Antibody Fv substitutions against an Aeromonas DUF4376 domain-containing protein

A loop aspartate marks this site on the target, a DUF4376 domain-containing protein from Aeromonas. Both chains of the starting Fv hydrogen-bond to it while covering the neighboring strands and a helix. All structures and outcomes here are computed, so experiments may show something different.

Target sequence: MSIDWSKMRTPADLATEQAMADYEAWKVERQARVDALVVEVDGMTFDGNEISTRRMADMIAGADDLADTTEWTLADNGVSVVTIRQLKAALRLATEARTAIWNDGRPAKSFQS

Starting Fv: VH: QVQLQESGPGLVKPSETLSLTCTVSGFSLIAYGHHWVRQAPGKGLEWLGVIYFSTDTYYNTPFTSRLTISVDTSKNQFSLKLSSVTAADTAVYYCARPDEKGDMHWGQGTLVTVSS VL: EIVLTQSPDFQSVTPKEKVTITCRASQSVHKQLHWYQQKPDQSPKLLIKHASKLASGIPSRFSGSGSGTDFTLTINSLEAEDAATYYCQQVFGSPYTFGQGTKLEIK

Here is the predicted structure of the unmutated complex.
Amino acid sequence: MSIDWSKMRTPADLATEQAMADYEAWKVERQARVDALVVEVDGMTFDGNEISTRRMADMIAGADDLADTTEWTLADNGVSVVTIRQLKAALRLATEARTAIWNDGRPAKSFQS
Amino acid sequence: QVQLQESGPGLVKPSETLSLTCTVSGFSLIAYGHHWVRQAPGKGLEWLGVIYFSTDTYYNTPFTSRLTISVDTSKNQFSLKLSSVTAADTAVYYCARPDEKGDMHWGQGTLVTVSS
Amino acid sequence: EIVLTQSPDFQSVTPKEKVTITCRASQSVHKQLHWYQQKPDQSPKLLIKHASKLASGIPSRFSGSGSGTDFTLTINSLEAEDAATYYCQQVFGSPYTFGQGTKLEIK
Repeated sequence: MSIDWSKMRTPADLATEQAMADYEAWKVERQARVDALVVEVDGMTFDGNEISTRRMADMIAGADDLADTTEWTLADNGVSVVTIRQLKAALRLATEARTAIWNDGRPAKSFQS
Repeated sequence: QVQLQESGPGLVKPSETLSLTCTVSGFSLIAYGHHWVRQAPGKGLEWLGVIYFSTDTYYNTPFTSRLTISVDTSKNQFSLKLSSVTAADTAVYYCARPDEKGDMHWGQGTLVTVSS
Repeated sequence: EIVLTQSPDFQSVTPKEKVTITCRASQSVHKQLHWYQQKPDQSPKLLIKHASKLASGIPSRFSGSGSGTDFTLTINSLEAEDAATYYCQQVFGSPYTFGQGTKLEIK
């Protein structure tokens, strides 16, 4: 049996590989939590994931008044009439919770090779 | 389970500031609205306000100049300050917030009497 | 401000009877209306959320219906423990408001 020394991994190579794997696992776990995020306003449970919050922001930007209403699909897939005020509250809660998820247990940045 | 407990002085002198704290057990303050409601003796329920984020608050109209609701996430508490109180502010004060299903949970309430 | 008017203010009822309490809003609140029960010296307890959804742990004899401006809480076979004051609350418009209350007593 011959060993190809050009493919031998050093202790530093292994440490770099582990750090990259840790960072990827952290990203995947945190993204799953963000994807499943929900927030509650006035007894209604809203999806708080990134797609839903972009839709909230778009609806709010196009509205004239906090009292304006729109139909909205809630986390249980039920459709409710909600106010722009309620969407703004949901957006702010979701943004805050998403930031807390991404800040929780953040590992050091990956090494660059 | 969500548990809430109001605390603070039961007696406040007229013109002073009423200050109450709600301690939330078993659940994070993040992602949920936190409310204060009061009930004068023999009267109905009166919503005072809500905080959705440390700075995003909504107050009932008569209280906008006197009421502050705030959050202390390090202690898992939210607070009420009502300035310039009179006898009309004598009431049982409740804190309340929803659980993850959207069901509202209430503290046991604390009587605050405004008297000389 | 959205005003909620309950009817009746007071009702004396016999156990096992059906009880109906109404709540009328001064403008549409869609389905964003909740019902609370409050017994003497106790905090309010959520019964019904969003007009018709039963809260966790609430007996099935309680039900809610309505949308828009007219809402109903129904107790289908009153129990002695249901003697309490009942409040509706809207959360559609700020400020949130409660009805004036309906007191139920047992005959």

Numbering runs sequentially along each chain and follows no antibody scheme. Binder residues are marked heavy or light, and all others belong to the target.

The aspartate is D42, and its starting hydrogen-bond partners are heavy Y52 and light Y96. The heavy chain also meets E40 and the helix from R85 to A97, while the light chain covers G43, M44, T69, V81, T83, R85 and Q86. Each mutant is compared with its parent, the best design up to that point.

1. For binding to the target, heavy F53W is predicted to be harmful. The parent's CDR-H2 phenylalanine rests against E96 on the helix. The larger indole may fit poorly there, but the mutant cannot be placed reliably enough to tell. The phenylalanine stays.

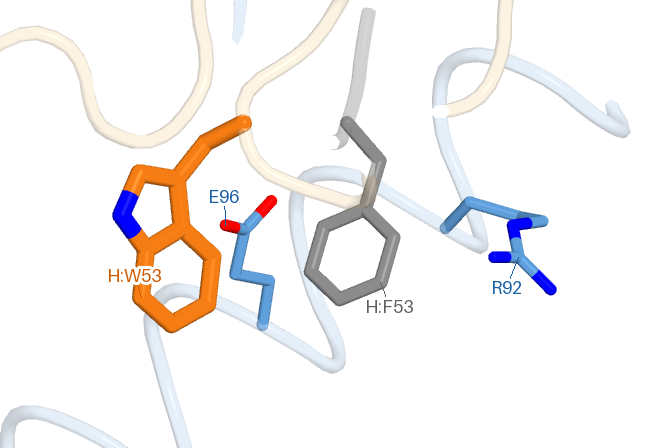
Heavy F53W is overlaid on the parent's pose near target R92 and E96, with the old side chain gray, the new one orange and target residues blue. Only one of the repeated predictions is pictured each time, with dashes for its possible hydrogen bonds; only those that persist from model to model count as bonds in the text.

2. Per the model, heavy Y52F probably impairs recognition of the target. This CDR-H2 tyrosine lies against V41, A89 and L93 and hydrogen-bonds to D42. The mutant's pose is uncertain, but only the hydroxyl is removed, which suggests that the bond to D42 matters.

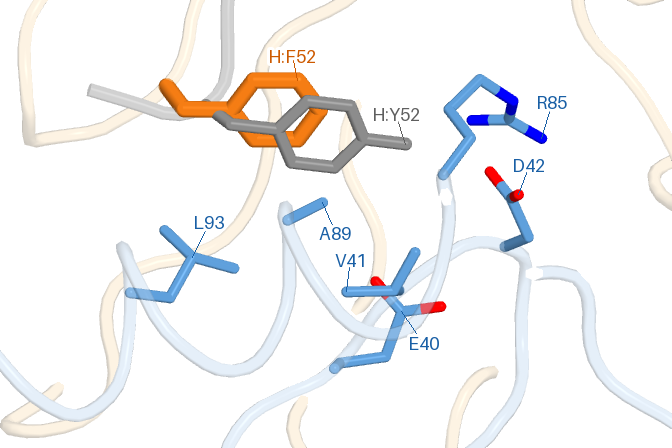
Heavy Y52F is overlaid on the parent's pose among target V41, D42, A89 and L93.

3. The heavy Y52R mutant looks like a worse binder than the parent in the prediction. Arginine could in principle pair with D42, yet no dependable pose emerges. A flexible, charged chain is probably a poor replacement for a ring against V41, A89 and L93. The tyrosine stays.

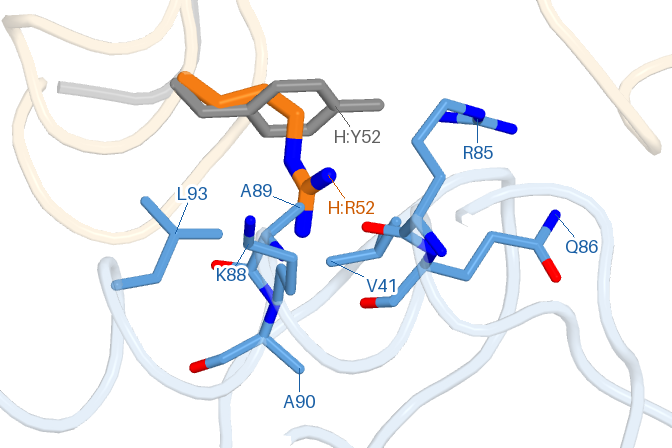
Heavy Y52R is overlaid on the parent's pose near target V41, Q86, A89 and L93.

4. Heavy I30D + heavy Y32F + light Y96L seems to hurt predicted binding. In the parent, heavy I30 and heavy Y32 of CDR-H1 touch A97 and E40 respectively, while light Y96 of CDR-L3 hydrogen-bonds to D42 and R85. The mutant adds a charge and removes hydroxyls, but its contacts are unresolved and no single substitution can be blamed.

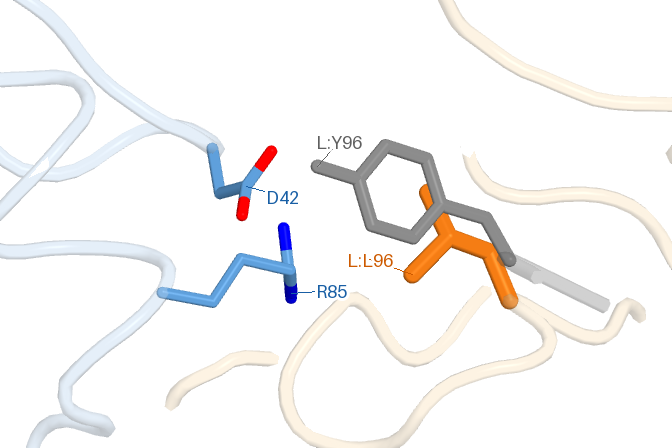
Light Y96L is shown with target D42 and R85.

5. For binding to the target, light Y96N is predicted to be beneficial. The tyrosine's hydrogen bonds to D42 and R85 disappear, along with its packing against R85, and asparagine only grazes D42. Light S94 now settles against R85. The lost contacts do not explain a gain, though a smaller residue may let CDR-L3 sit more comfortably. This mutant becomes the parent.

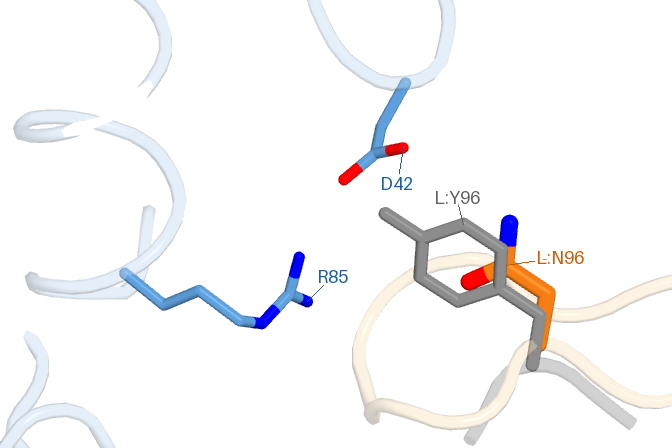
Light Y96N is shown with target D42 and R85.

6. Per the model, heavy Y32D probably enhances recognition of the target. The tyrosine leans on E40, whereas the aspartate lies against L93. CDR-H1 shifts its grip: heavy I30 leaves A97 and takes over from heavy A31 both the V39 contact and the backbone hydrogen bond with E40. Heavy D56 also gains a salt bridge to K88. The benefit may come from this rearrangement, since aspartate is no natural partner for leucine. The substitution is carried forward.

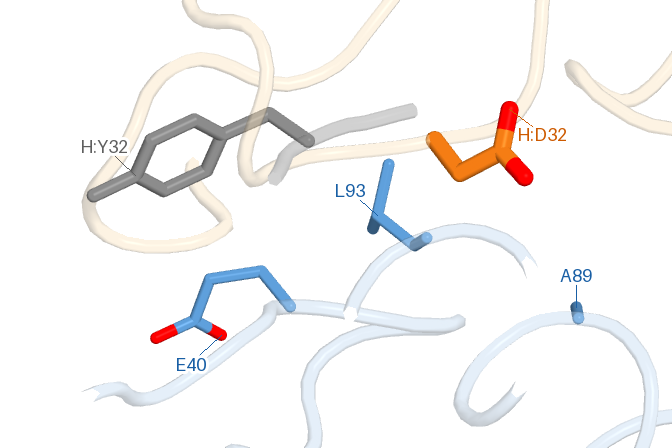
Heavy Y32D is shown with target E40, A89 and L93.

7. The heavy D32S + heavy K101P + light S94Y mutant is modelled as a worse binder than the parent. Heavy S32 loosens the L93 contact, and heavy P101 in CDR-H3 meets T45 where lysine only brushes E40. Light Y94 turns a faint R85 contact into packing and hydrogen-bonds to D42 and R85. Elsewhere, the E40 backbone bond returns to heavy A31, heavy D56 loses its K88 salt bridge, and light V91 loses its backbone bond to R85. These losses may outweigh the gains, and the parent stands.

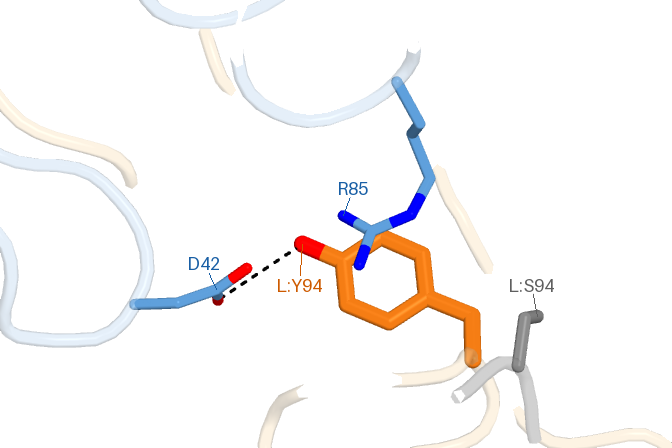
Light S94Y is shown with target D42 and R85.

8. Heavy I30S + heavy D32F + heavy F53S seems to hurt predicted binding severely. In the parent these positions rest on V39, L93 and R92 respectively, and heavy I30 pairs with the E40 backbone. The mutant has no trustworthy pose. Changing size and polarity across both loops may unsettle them, but the individual effects cannot be separated.

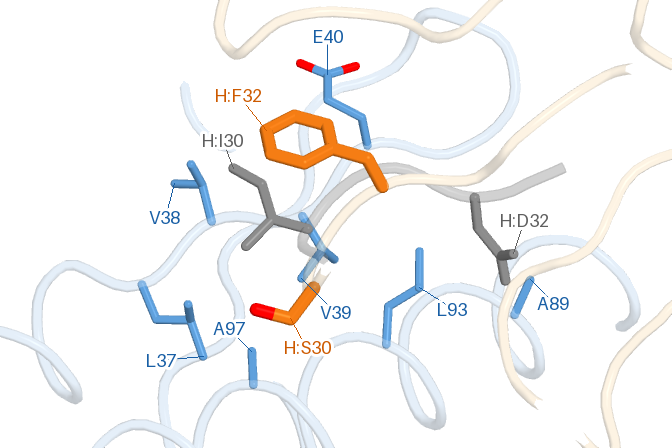
Heavy I30S + heavy D32F is shown with target V39, E40, L93 and A97.

9. For binding to the target, light Q32F is predicted to be very harmful. This CDR-L1 glutamine lies against M44 and hydrogen-bonds to Q86 and the V81 backbone. Phenylalanine can make neither bond and puts a bulky ring beside these polar groups. That is a likely cause, although the mutant's placement is uncertain.

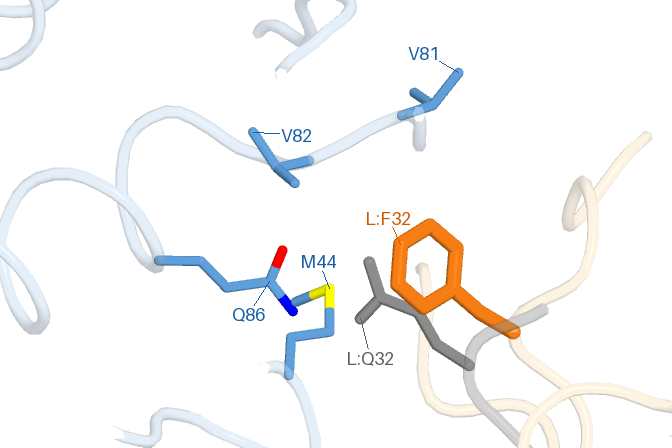
Light Q32F is shown with target M44, V81, V82 and Q86.

10. Per the model, heavy A31R probably impairs recognition of the target, and by a wide margin. The parent's alanine only skims E40 and L93, and the arginine mutant finds no reliable pose. With heavy D32 and heavy F53 present, CDR-H1 may be unable to accommodate so long a side chain.

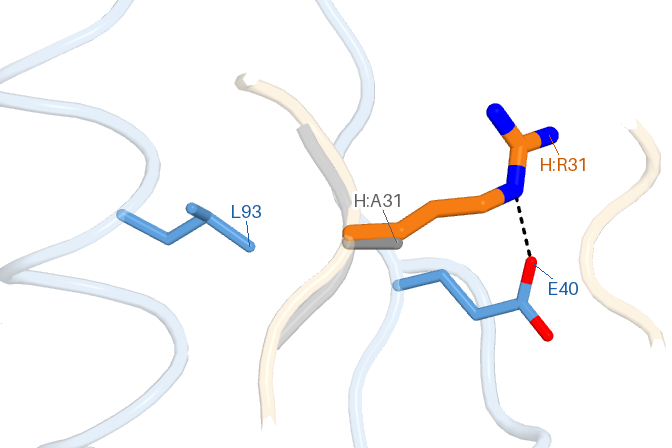
Heavy A31R is shown with target E40 and L93.

11. The heavy A31R + heavy D32Y + heavy F53G mutant is modelled as a better binder than the parent. Where alanine makes little contact, heavy R31 stretches across L37, V39 and A97, hydrogen-bonds to the V38 backbone and pairs its own backbone with that of E40. Heavy position 32, tyrosine again, moves from L93 to E40, and heavy G53 gives up the ring's packing against R92. Heavy I30 returns to A97, and heavy Y52 regains V41 and L93. Since the arginine alone fares badly, its effect evidently depends on one or both companions, perhaps through added room or a repositioned loop. This mutant becomes the parent.

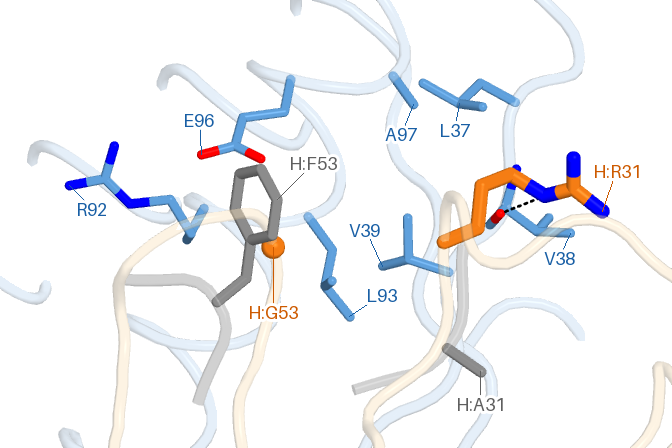
Heavy A31R + heavy F53G is shown with target L37, V38, V39, R92, L93, E96 and A97.

12. Light Q32N seems to hurt predicted binding. Asparagine keeps the amide but is one methylene shorter. The M44 packing and the hydrogen bonds to V81 and Q86 fade to glancing contacts, which suggests that this position needs reach as well as polarity. The glutamine stays.

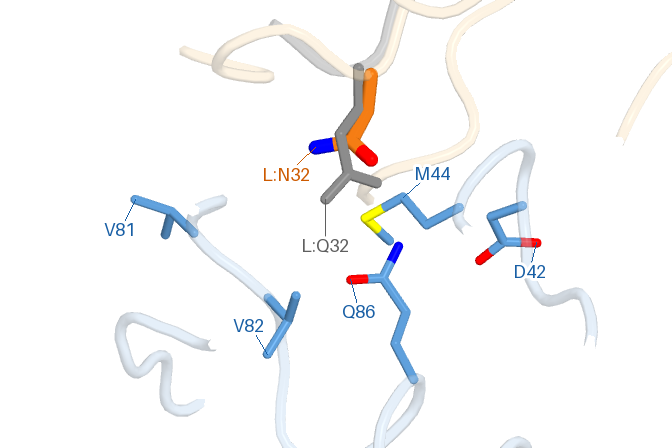
Light Q32N is shown with target D42, M44, V81 and Q86.

13. For binding to the target, heavy R31A + light H30N + light F92Y is predicted to be harmful. Heavy A31 keeps V39 and the E40 backbone bond but loses L37, A97 and the bond to V38. Light N30 still meets V81, and light Y92 preserves the T69 and T83 packing and the backbone bond to R85. The contacts point toward the missing arginine, though this mutant does not isolate it.

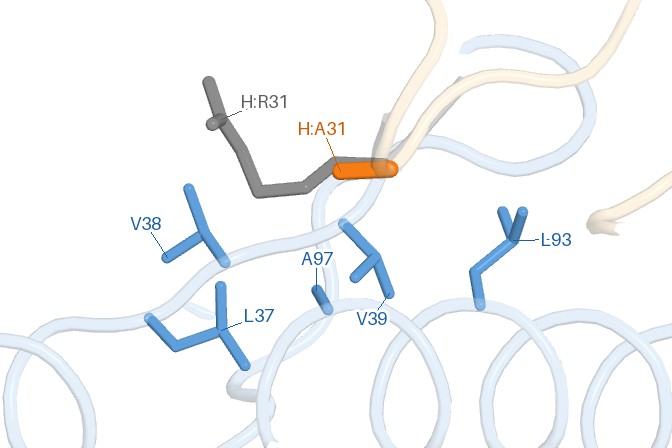
Heavy R31A is shown with target L37, V38, V39 and A97.

14. Per the model, heavy E100S probably leaves recognition of the target intact. Glutamate and serine alike make only marginal contact with E40 from this CDR-H3 position. Removing a negative charge near an acidic residue brings no clear gain, presumably because they interact so little. The parent is retained.

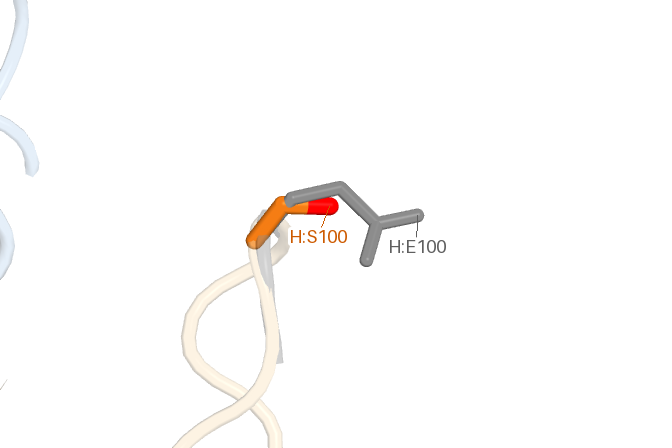
Heavy E100S is shown with no target residue close enough to draw.

15. The heavy R31I + heavy S54R + heavy Y58D mutant is modelled as a worse binder than the parent. Heavy I31 holds V39 and the E40 backbone but no longer reaches L37, V38 or A97. In CDR-H2, heavy R54 keeps the backbone bond to E96 and trades serine's side-chain bond for packing, while heavy D58 all but loses the tyrosine's contact with R85, despite its complementary charge. Lost packing at heavy 31, heavy 58 or both is a plausible cause.

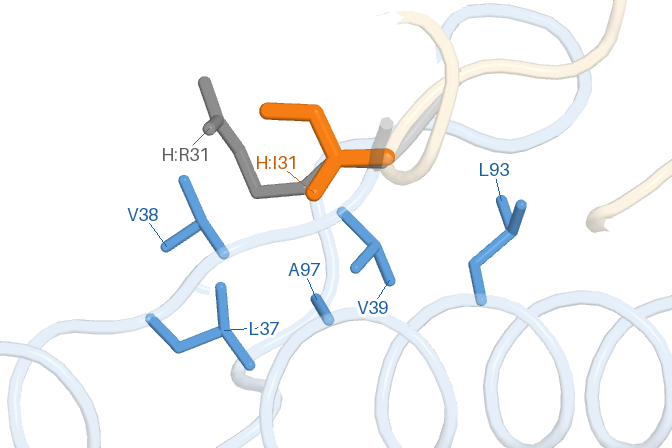
Heavy R31I is shown with target L37, V38, V39 and A97.

16. Light N96L seems binding-neutral in the prediction. Asparagine has no persistent target contact in this parent, and leucine only brushes D42 and R85. The position appears to accept a medium-sized side chain, whether polar or not. The asparagine stays.

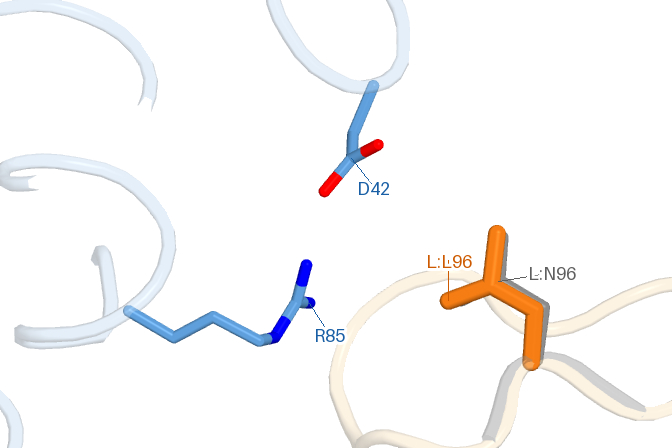
Light N96L is shown with target D42 and R85.

17. For binding to the target, heavy R31K + heavy S54R + light H30N is predicted to be inconsequential. Lysine loses the bond to V38 but still spans L37, V39 and A97 and keeps the E40 backbone pairing. Heavy R54 remains on E96, and light N30 on V81. Their tolerance here suggests that the losses in mutants 13 and 15 arise from the other substitutions, which in both cases include a shorter side chain at heavy 31. The parent is retained.

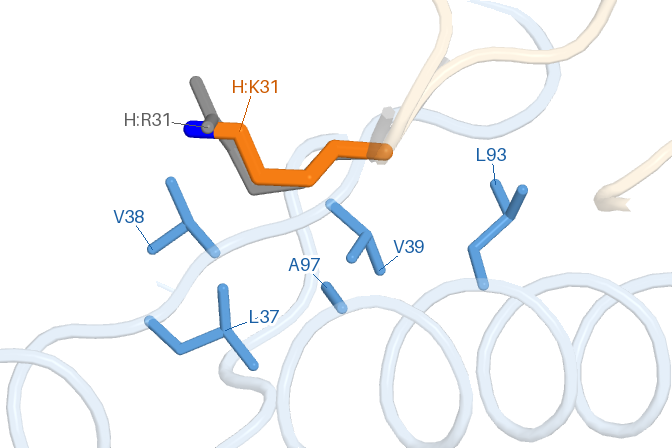
Heavy R31K is shown with target L37, V38, V39 and A97.

The best design overall is mutant 11, which differs from the start by heavy A31R + heavy F53G + light Y96N. Its predicted binding is far better than that of the start, and its interface is modelled with confidence.

Final Fv: VH: QVQLQESGPGLVKPSETLSLTCTVSGFSLIRYGHHWVRQAPGKGLEWLGVIYGSTDTYYNTPFTSRLTISVDTSKNQFSLKLSSVTAADTAVYYCARPDEKGDMHWGQGTLVTVSS VL: EIVLTQSPDFQSVTPKEKVTITCRASQSVHKQLHWYQQKPDQSPKLLIKHASKLASGIPSRFSGSGSGTDFTLTINSLEAEDAATYYCQQVFGSPNTFGQGTKLEIK

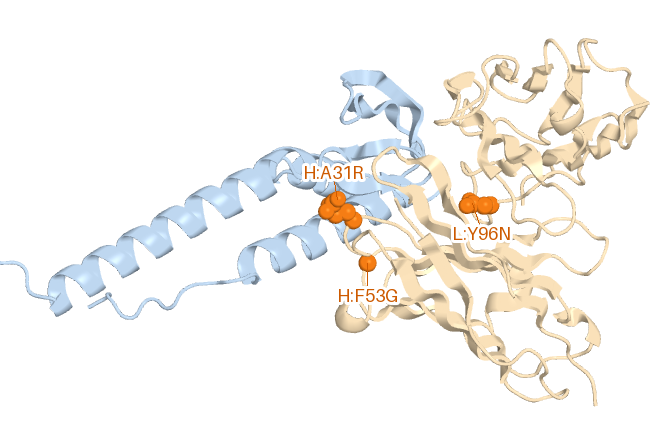
The final complex is shown with the target pale blue, the binder pale orange and the side chains that differ from the start as orange spheres.

The predictions favor a binder that joins packing to well-placed hydrogen bonds around D42. That means tyrosine at heavy 52, with its ring on V41, A89 and L93 and its hydroxyl toward D42, and glutamine at light 32, long enough to reach Q86 and the V81 backbone. At heavy 31 they favor a long arginine or lysine across L37, V39 and A97, in the company of heavy Y32 and heavy G53. Heavy Y58 on R85 and light F92 on T69 and T83 supply further aromatic packing, though neither is tested alone. Light 96 is best kept medium-sized, as asparagine or leucine, while heavy 54, heavy 100 and light 30 appear to allow some variation.

The predictions disfavor tryptophan at heavy 53, phenylalanine or arginine at heavy 52, a shorter or aromatic residue at light 32, and tyrosine at light 96 despite its hydrogen bonds. They also disfavor heavy R31 alongside heavy D32 and heavy F53, so those positions are best chosen together.